The target is a carboxypeptidase regulatory-like domain-containing protein from Singulisphaera. The site is a mixed surface of helix, strand and loop, and the binder modelled against it is a nanobody.

Target sequence: MRRYPAFAGALLLPLFTCSCGNGAPRDAAVYPVSGQVVVDGKPAQGVVVRFHLLNQYRDPDVPPPSARTDSSGRFQLKTEAGEPGAPAGQYVATFLWPAAVGGRDRLANAFAEPEESGFVALVEDKAVELPPFVLRMNRKR

Starting nanobody: EVQLVESGGGLVQTGDSLRLSCAASGSISGFFMPAWFRQAPGKQRELVARVFLDGGIKYADFAKVRFTISRDTAKQTVYLQMSSLRPEDTAVYYCAVLLQGEHYWGQGTQVTVSS

In silico complex, binder last:
């Protein structure tokens, strides 16, 4: 995904078939996204949440918006650049719950990959409070 | 609240084709990942084919050439077209859907391929 600078200068630089798309695409509008993670019926603190664009999670242009849940299991997404929220779009949500700093995933990687998570979220052109993501620790991949 | 009902199974001869259908009842709002699994007697259930959320498809090695998964979103129906059937394809075939983190399973439809 990219950018379309088509201008005469390209004829003088044959090495620039490099497709560094648009130079400075205008800030895709970012809309606040909040939600909660519940594991086995209880709010889960310290869950790493990532939102992968549905149409490009196999070959993403940029790191996904992400968050870490607080003591009530709640999160607010931030983009890689630190902006609060996410662009409008359809996302696959993934979850990792480290047992300790650098520890193994308490969810046994059941929700770690977009292909296997099975959670979809819609971000429209407005702030959104998503329904809780309800996870079970014994869900098989 | 999702219920899946498979149909199209039966007894066929080696070399025949068969089309399985999986109809979802109830409201499936949003996006889901349909799949077909099969289980032969005494064996573990195994993936046959899956459609990912972006439309990509994965087939088991035994199915790559002979089977085709497809879906009709308007009808909330998933299909498995099976060609060049062999006795080793004899199994109960299960439709499955991964929706909002949970797997939903149909009851299964028997496919029996005789020599």
């Amino acid at each position: 995904m990219r950018r379309y600078p088509a201008f005469a200068g390209a004829l003088l630089l044959p090495l620039f078939t490099c497709s560094c798309g648009n130079g400075a695409p205008r800030d895709a509008a970012v809309y606040p996204v909040s939600g909660q993670v519940v594991v086995d019926g209880k709010p889960a603190q310290g869950v790493v949440v990532r939102f992968h664009l549905l149409n490009q999670y196999r070959d993403p242009d940029v790191p996904p918006p992400s968050a870490r849940t607080d003591s009530s299991g709640r999160f607010q997404l931030k983009t890689e650049a630190g902006e609060p929220g996410a662009p409008a779009g359809q996302y696959v949500a993934t979850f990792l719950w480290p047992a300790a700093v650098g520890g193994r995933d308490r969810l046994a990687n059941a929700f770690a990959e977009p292909e296997e998570s099975g959670f979809v979220a819609l971000v429209e052109d407005k702030a959104v409070e998503l329904p809780p993501f309800v996870l079970r620790m014994n869900r098989k991949r | 609240e999702v219920q899946l009902v498979e149909s199209g199974g039966g007894l066929v001869q080696t070399g025949d084709s068969l089309r399985l259908s999986c109809a979802a009842s109830g409201s499936i709002s949003g996006f889901f990942m349909p799949a077909w699994f099969r289980q032969a007697p005494g064996k573990q259930r195994e993936l046959v084919a899956r459609v990912f959320l972006d439309g990509g498809i994965k087939y088991a090695d035994f199915a790559k050439v002979r089977f085709t998964i497809s879906r009709d979103t308007a009808k909330q129906t998933v299909y498995l077209q099976m060609s060049s059937l062999r006795p080793e394809d004899t199994a109960v075939y299960y439709c499955a859907v991964l929706l909002q983190g949970e797997h939903y399973w149909g009851q299964g439809t028997q496919v029996t391929v005789s020599s």

Numbering runs sequentially along each chain, not by an antibody scheme. In the starting model, the nanobody's F31 (CDR1) and L53 (CDR2) rest on a largely hydrophobic patch around target V120. CDR3 makes backbone hydrogen bonds with target G118, while binder D54 and E102 pair with target R58 and R136. Every structure and effect here is computed, not measured, with outcomes drawn from comparing predicted interfaces. Each round mutates the best design so far, called the baseline.

What does D54→Q do in CDR2? It is predicted to impair binding. The aspartate forms a salt bridge with target R58, whereas the glutamine variant has no reliable placement. Glutamine is longer and uncharged, and either difference could matter.

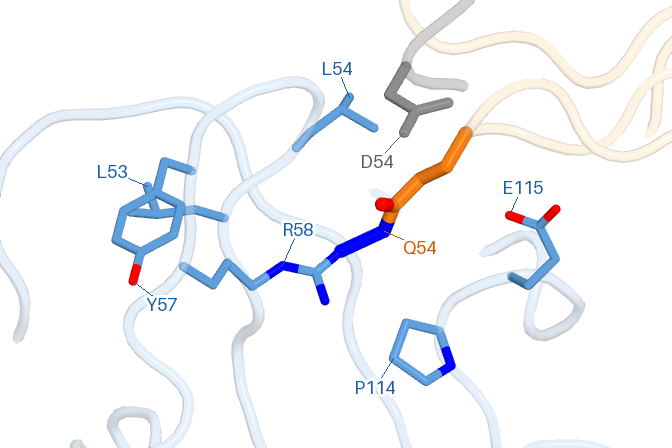
Binder D54→Q near target Y57 and R58, with the old side chain gray, the new one orange and target residues blue. Dashes in these pictures mark polar contacts in a single prediction; some don't hold up in repeat predictions, and the text doesn't count them.

How about D54→E, together with L99→A in CDR3? The pair comes out behind in the prediction. Glutamate keeps the charge that faces target R58, and binder L99 only grazes target G118, yet the complex becomes uncertain. The acid's extra length may fit poorly, but the two mutations cannot be separated.

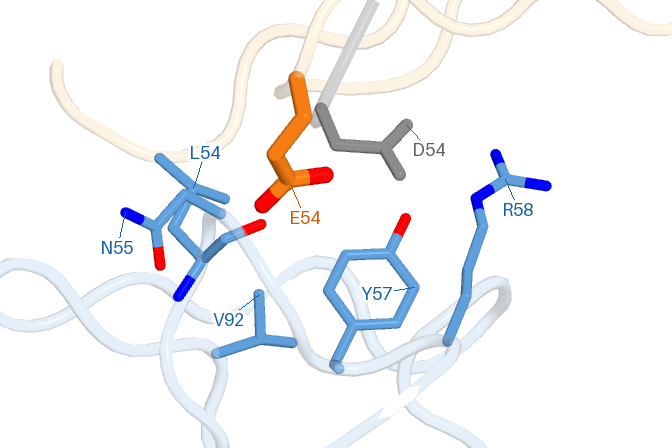
D54→E laid onto the earlier design's pose, near target Y57 and R58.

What happens with G56→V in CDR2 and H103→Y in CDR3? This is a large predicted gain, and both enter the baseline. Binder G56 hardly reaches target R58, while valine packs against it. Likewise, H103 only brushes target R139, K140 and R141, while tyrosine lies against both arginines. Binder D54 also gains a hydrogen bond to target Y57. Arginine's long chain and flat tip offer good surfaces for aliphatic and aromatic groups, which may explain the gain, though neither mutation can claim it alone.

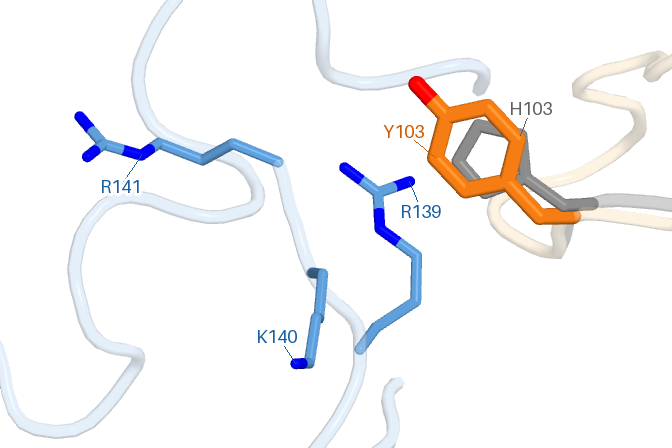
H103→Y beside target R139, K140 and R141.

Where does Y103→L lead? It leads to a large predicted loss. Tyrosine rests on target R139 and R141, and with leucine the nanobody finds no convincing position. Hydrophobicity alone seems insufficient here, perhaps because leucine has no flat ring to lay against an arginine.

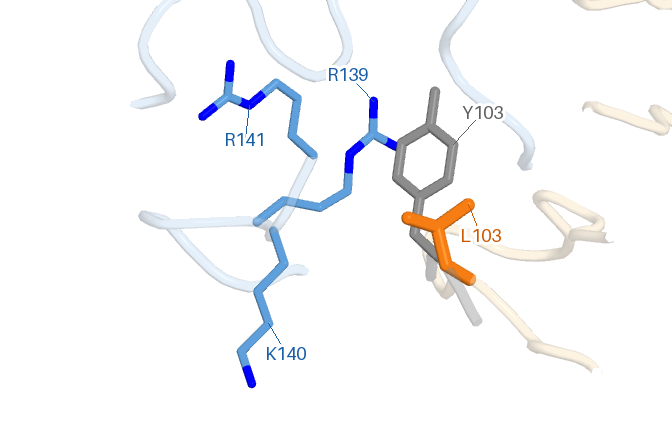
Y103→L with target R139, K140 and R141.

How does D54→H fare? It is predicted to be strongly deleterious. In this baseline, the aspartate nestles against target Y57 and R58, hydrogen bonding to the first and pairing its charge with the second. The histidine variant cannot be placed with confidence, plausibly because a bulky, mostly neutral ring is a poor substitute for a short acid.

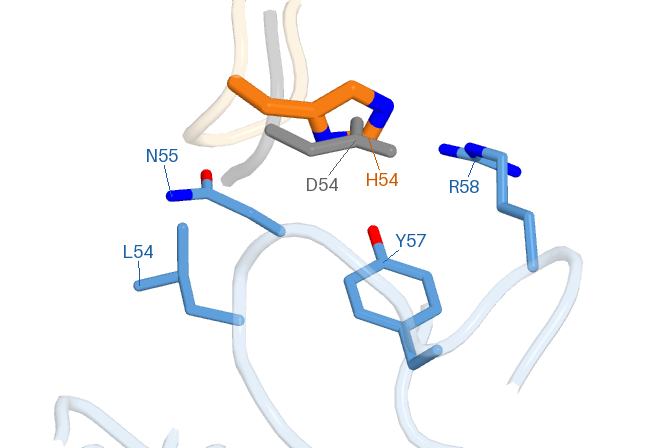
D54→H overlaid on the earlier design's pose, beside target N55, Y57 and R58.

What about L99→H in CDR3? It is predicted to be beneficial and joins the baseline. Histidine is more polar than leucine, but both merely skim target G118, so the contacts do not explain the gain.

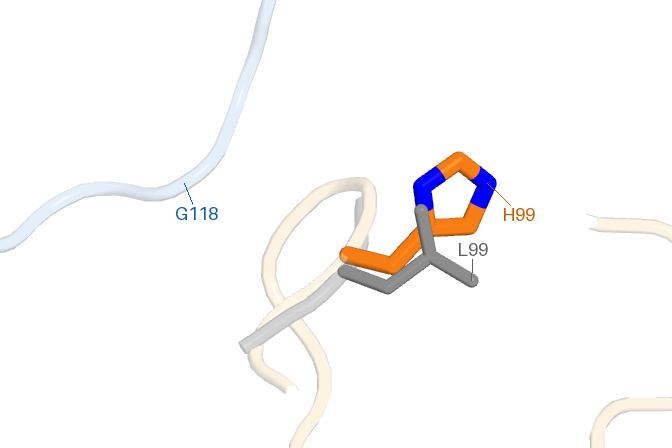
L99→H near target G118.

What follows from G101→F in the same loop? The mutation is predicted to be highly damaging. The glycine's backbone hydrogen bonds to target R139 and to the backbone of target G118, and no dependable complex emerges with phenylalanine. Such a close approach may leave no room for a side chain, or may need glycine's flexibility.

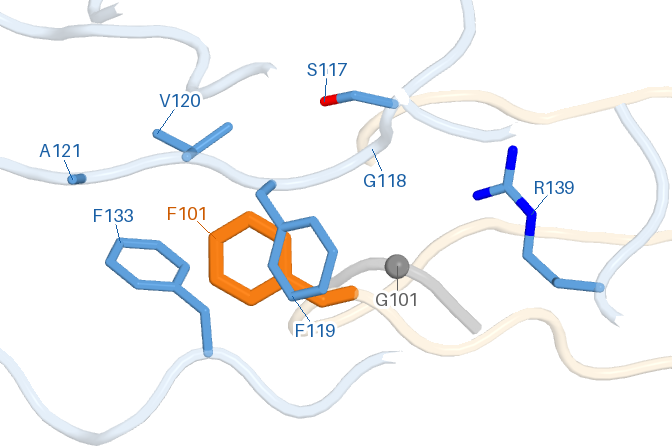
G101→F laid onto the earlier design's pose, among target G118, F119 and R139.

And L98→R, also in CDR3? It comes out far behind in the prediction. Leucine sits against target G118, while the arginine variant's position is unresolved. A glycine exposes the target's backbone, which a compact nonpolar side chain probably covers better than a long charged one.

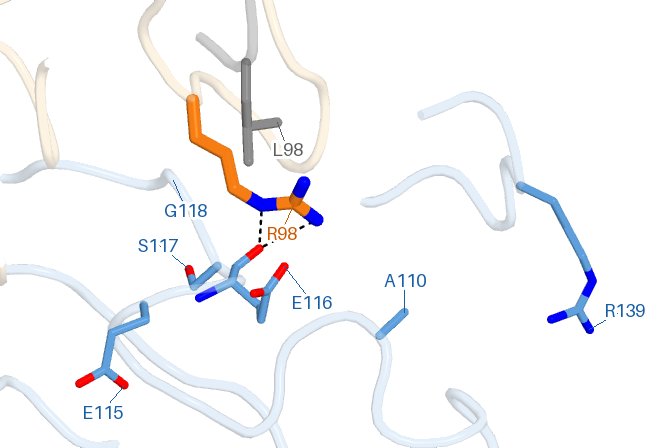
L98→R near target E116, G118 and R139.

What does G101→Q bring? It brings a heavy predicted loss. Where glycine bonds to target G118 and R139, glutamine yields no trustworthy arrangement. A flexible polar side chain fares much like the aromatic one, suggesting that the constraint is space or backbone shape.

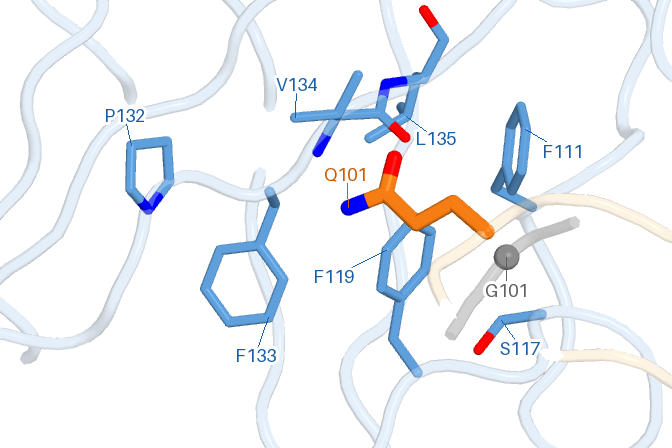
G101→Q superimposed on the earlier design's pose, near target F111, S117 and F119.

What if F52→A in CDR2 accompanies G101→R? Together they are predicted to impair binding severely. The nanobody adopts a different pose. Binder F52 packs on target E115 in the baseline, whereas alanine just brushes target N55. Arginine trades glycine's bonds to target G118 and R139 for packing on A110, F111 and S117, with hydrogen bonds to the backbones of A110 and S117. These new contacts apparently do not compensate, although either mutation could drive the loss.

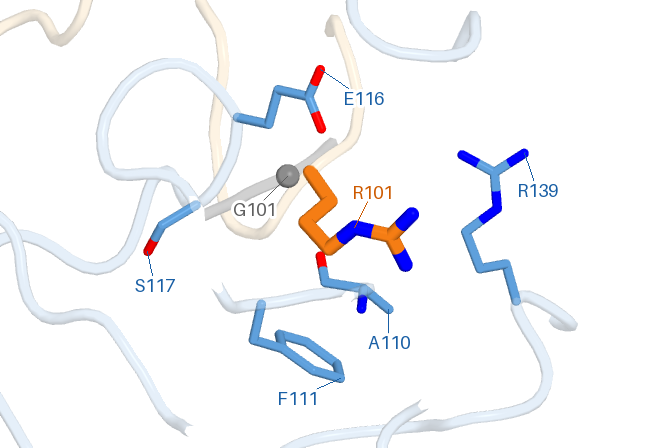
G101→R with the old binder laid onto the new pose, near target A110, F111 and S117.

How does Y103→D play out? It is predicted to be very damaging. Tyrosine leans on target R139 in this baseline, and the aspartate variant has no clear docking position. An acid might seem a natural partner for this basic loop, but the ring's broad surface appears to count for more.

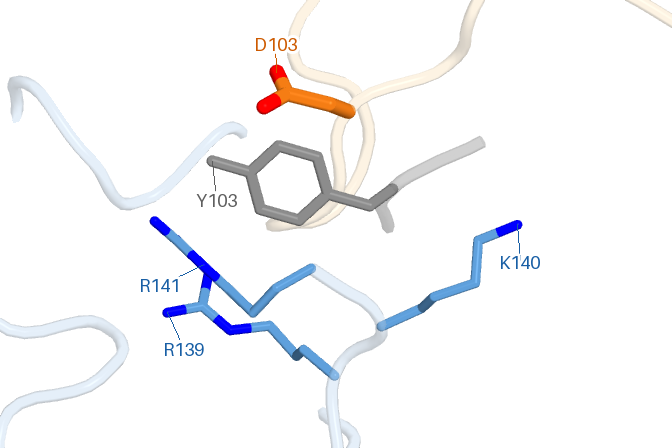
Y103→D facing target R139, K140 and R141.

What of the longer acid, Y103→E? This too is a large predicted loss. The tyrosine's contact with target R139 again gives way to an uncertain complex. Since leucine and both acids all fall well short, a preference for an aromatic ring is a reasonable inference.

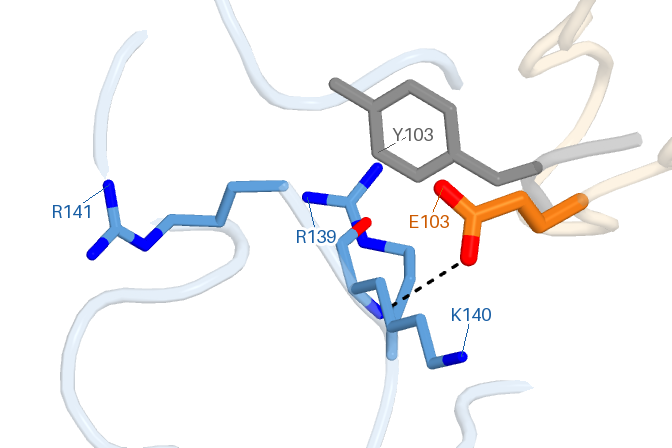
Y103→E alongside target R139, K140 and R141.

In CDR1, what is the effect of F31→K? It is predicted to be sharply deleterious. Phenylalanine covers target L54, Q90 and V120, while the lysine variant settles nowhere convincingly. Putting a charge on this mostly nonpolar patch is likely costly.

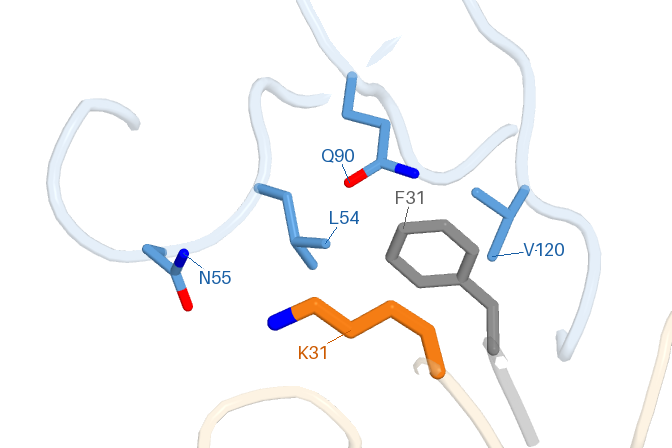
F31→K near target L54, Q90 and V120.

What does D54→H do now that the baseline carries H99? It again lands far behind in the prediction. Aspartate still has its hydrogen bond to target Y57 and its salt bridge to R58, and histidine again leaves the binding mode undetermined. The preference holds in both backgrounds.

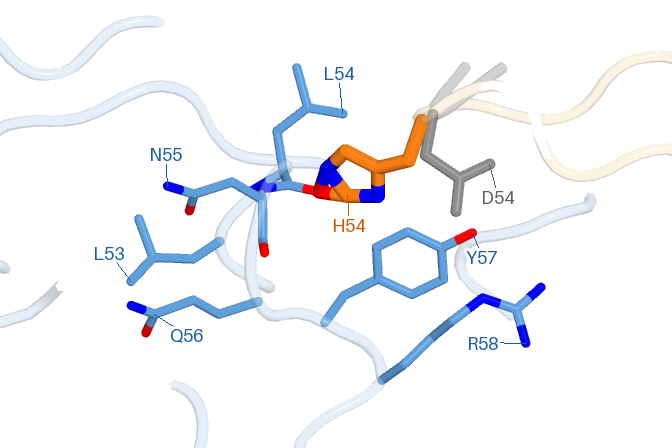
D54→H with target Q56, Y57 and R58.

What comes of P34→T in CDR1? It is predicted to be advantageous and is carried forward. Neither residue touches the target steadily, but contacts shift nearby. Binder F32 gains packing on target V92, P114 and E115, while binder F31 loses target Q90 and V120, and binder L53 loses target V92. The benefit is probably indirect: removing proline's backbone constraint may let the loop present F32 to the target.

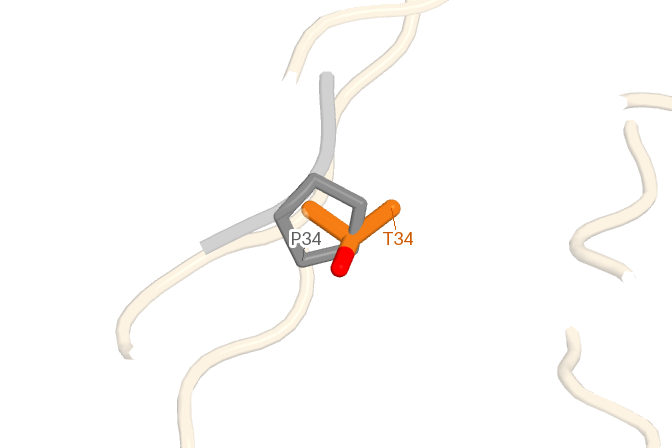
P34→T, with no target residue close enough to be drawn.

And F32→Y, in the same loop? It is predicted to be neutral, so the baseline keeps phenylalanine. Both rings contact target V92, P114, E115, G118 and V120, and tyrosine adds a hydrogen bond to the backbone of P114. Meanwhile, binder D54 swaps its salt bridge with target R58 for hydrogen bonds to target N55 and Q56. Binder V56 also loses its packing on that arginine, and binder K58 no longer holds a like charge near it. These gains and losses may roughly cancel.

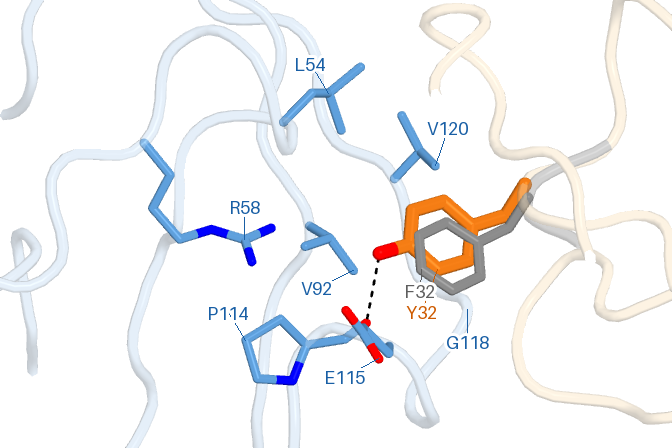
F32→Y among target V92, P114, E115, G118 and V120.

How does L98→T turn out? It is predicted to impair binding greatly. Leucine still covers target G118, and the threonine variant gives no firm model of the complex. With both a larger charged residue and a smaller polar one disfavored, leucine's nonpolar bulk looks important.

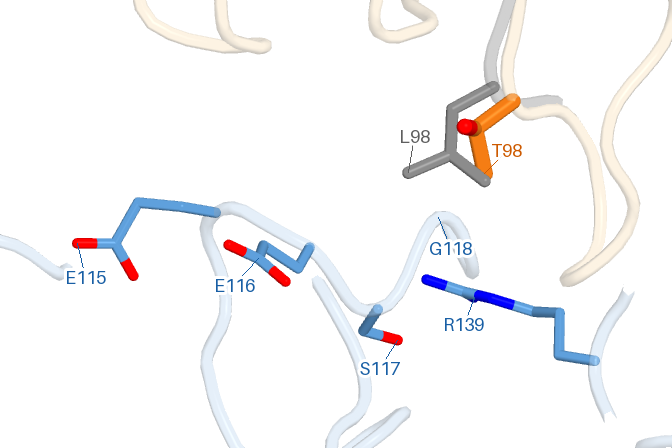
L98→T beside target E116, S117 and G118.

The best design overall carries P34→T, G56→V, L99→H and H103→Y. It comes out far ahead of the start in the prediction, and its interface is modelled with confidence.

Final nanobody: EVQLVESGGGLVQTGDSLRLSCAASGSISGFFMTAWFRQAPGKQRELVARVFLDGVIKYADFAKVRFTISRDTAKQTVYLQMSSLRPEDTAVYYCAVLHQGEYYWGQGTQVTVSS

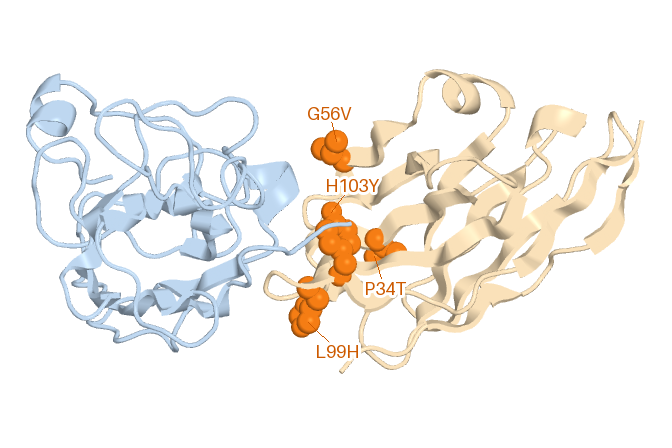
The whole final complex, with the target pale blue, the binder pale orange and the side chains that differ from the start as orange spheres.

For this target, the predictions favor a CDR3 that lies close to target G118, with backbone hydrogen bonds from binder Q100 and G101 and a nonpolar leucine at 98. At the target's basic loop, they favor an aromatic binder Y103 against R139 and R141. In the final model, framework F37 and W105 also pack on target R141, and binder E102 pairs with target R136.

In CDR2, the preferred arrangement has a short acid at 54 and valine at 56 beside target R58. Binder R50 pairs with target E115 and E116, and binder K58 with E115. The patch around target L54, V92 and V120 takes hydrophobic side chains, supplied by binder F32 and L53, with tyrosine tolerated at 32. Threonine at 34 and histidine at 99 are favored despite little or no direct contact.

The predictions argue against adding a side chain at binder 101, placing leucine or an acid at 103, or using arginine or threonine at 98. They also disfavor glutamine or histidine at 54 and, at least while proline occupies 34, lysine at 31.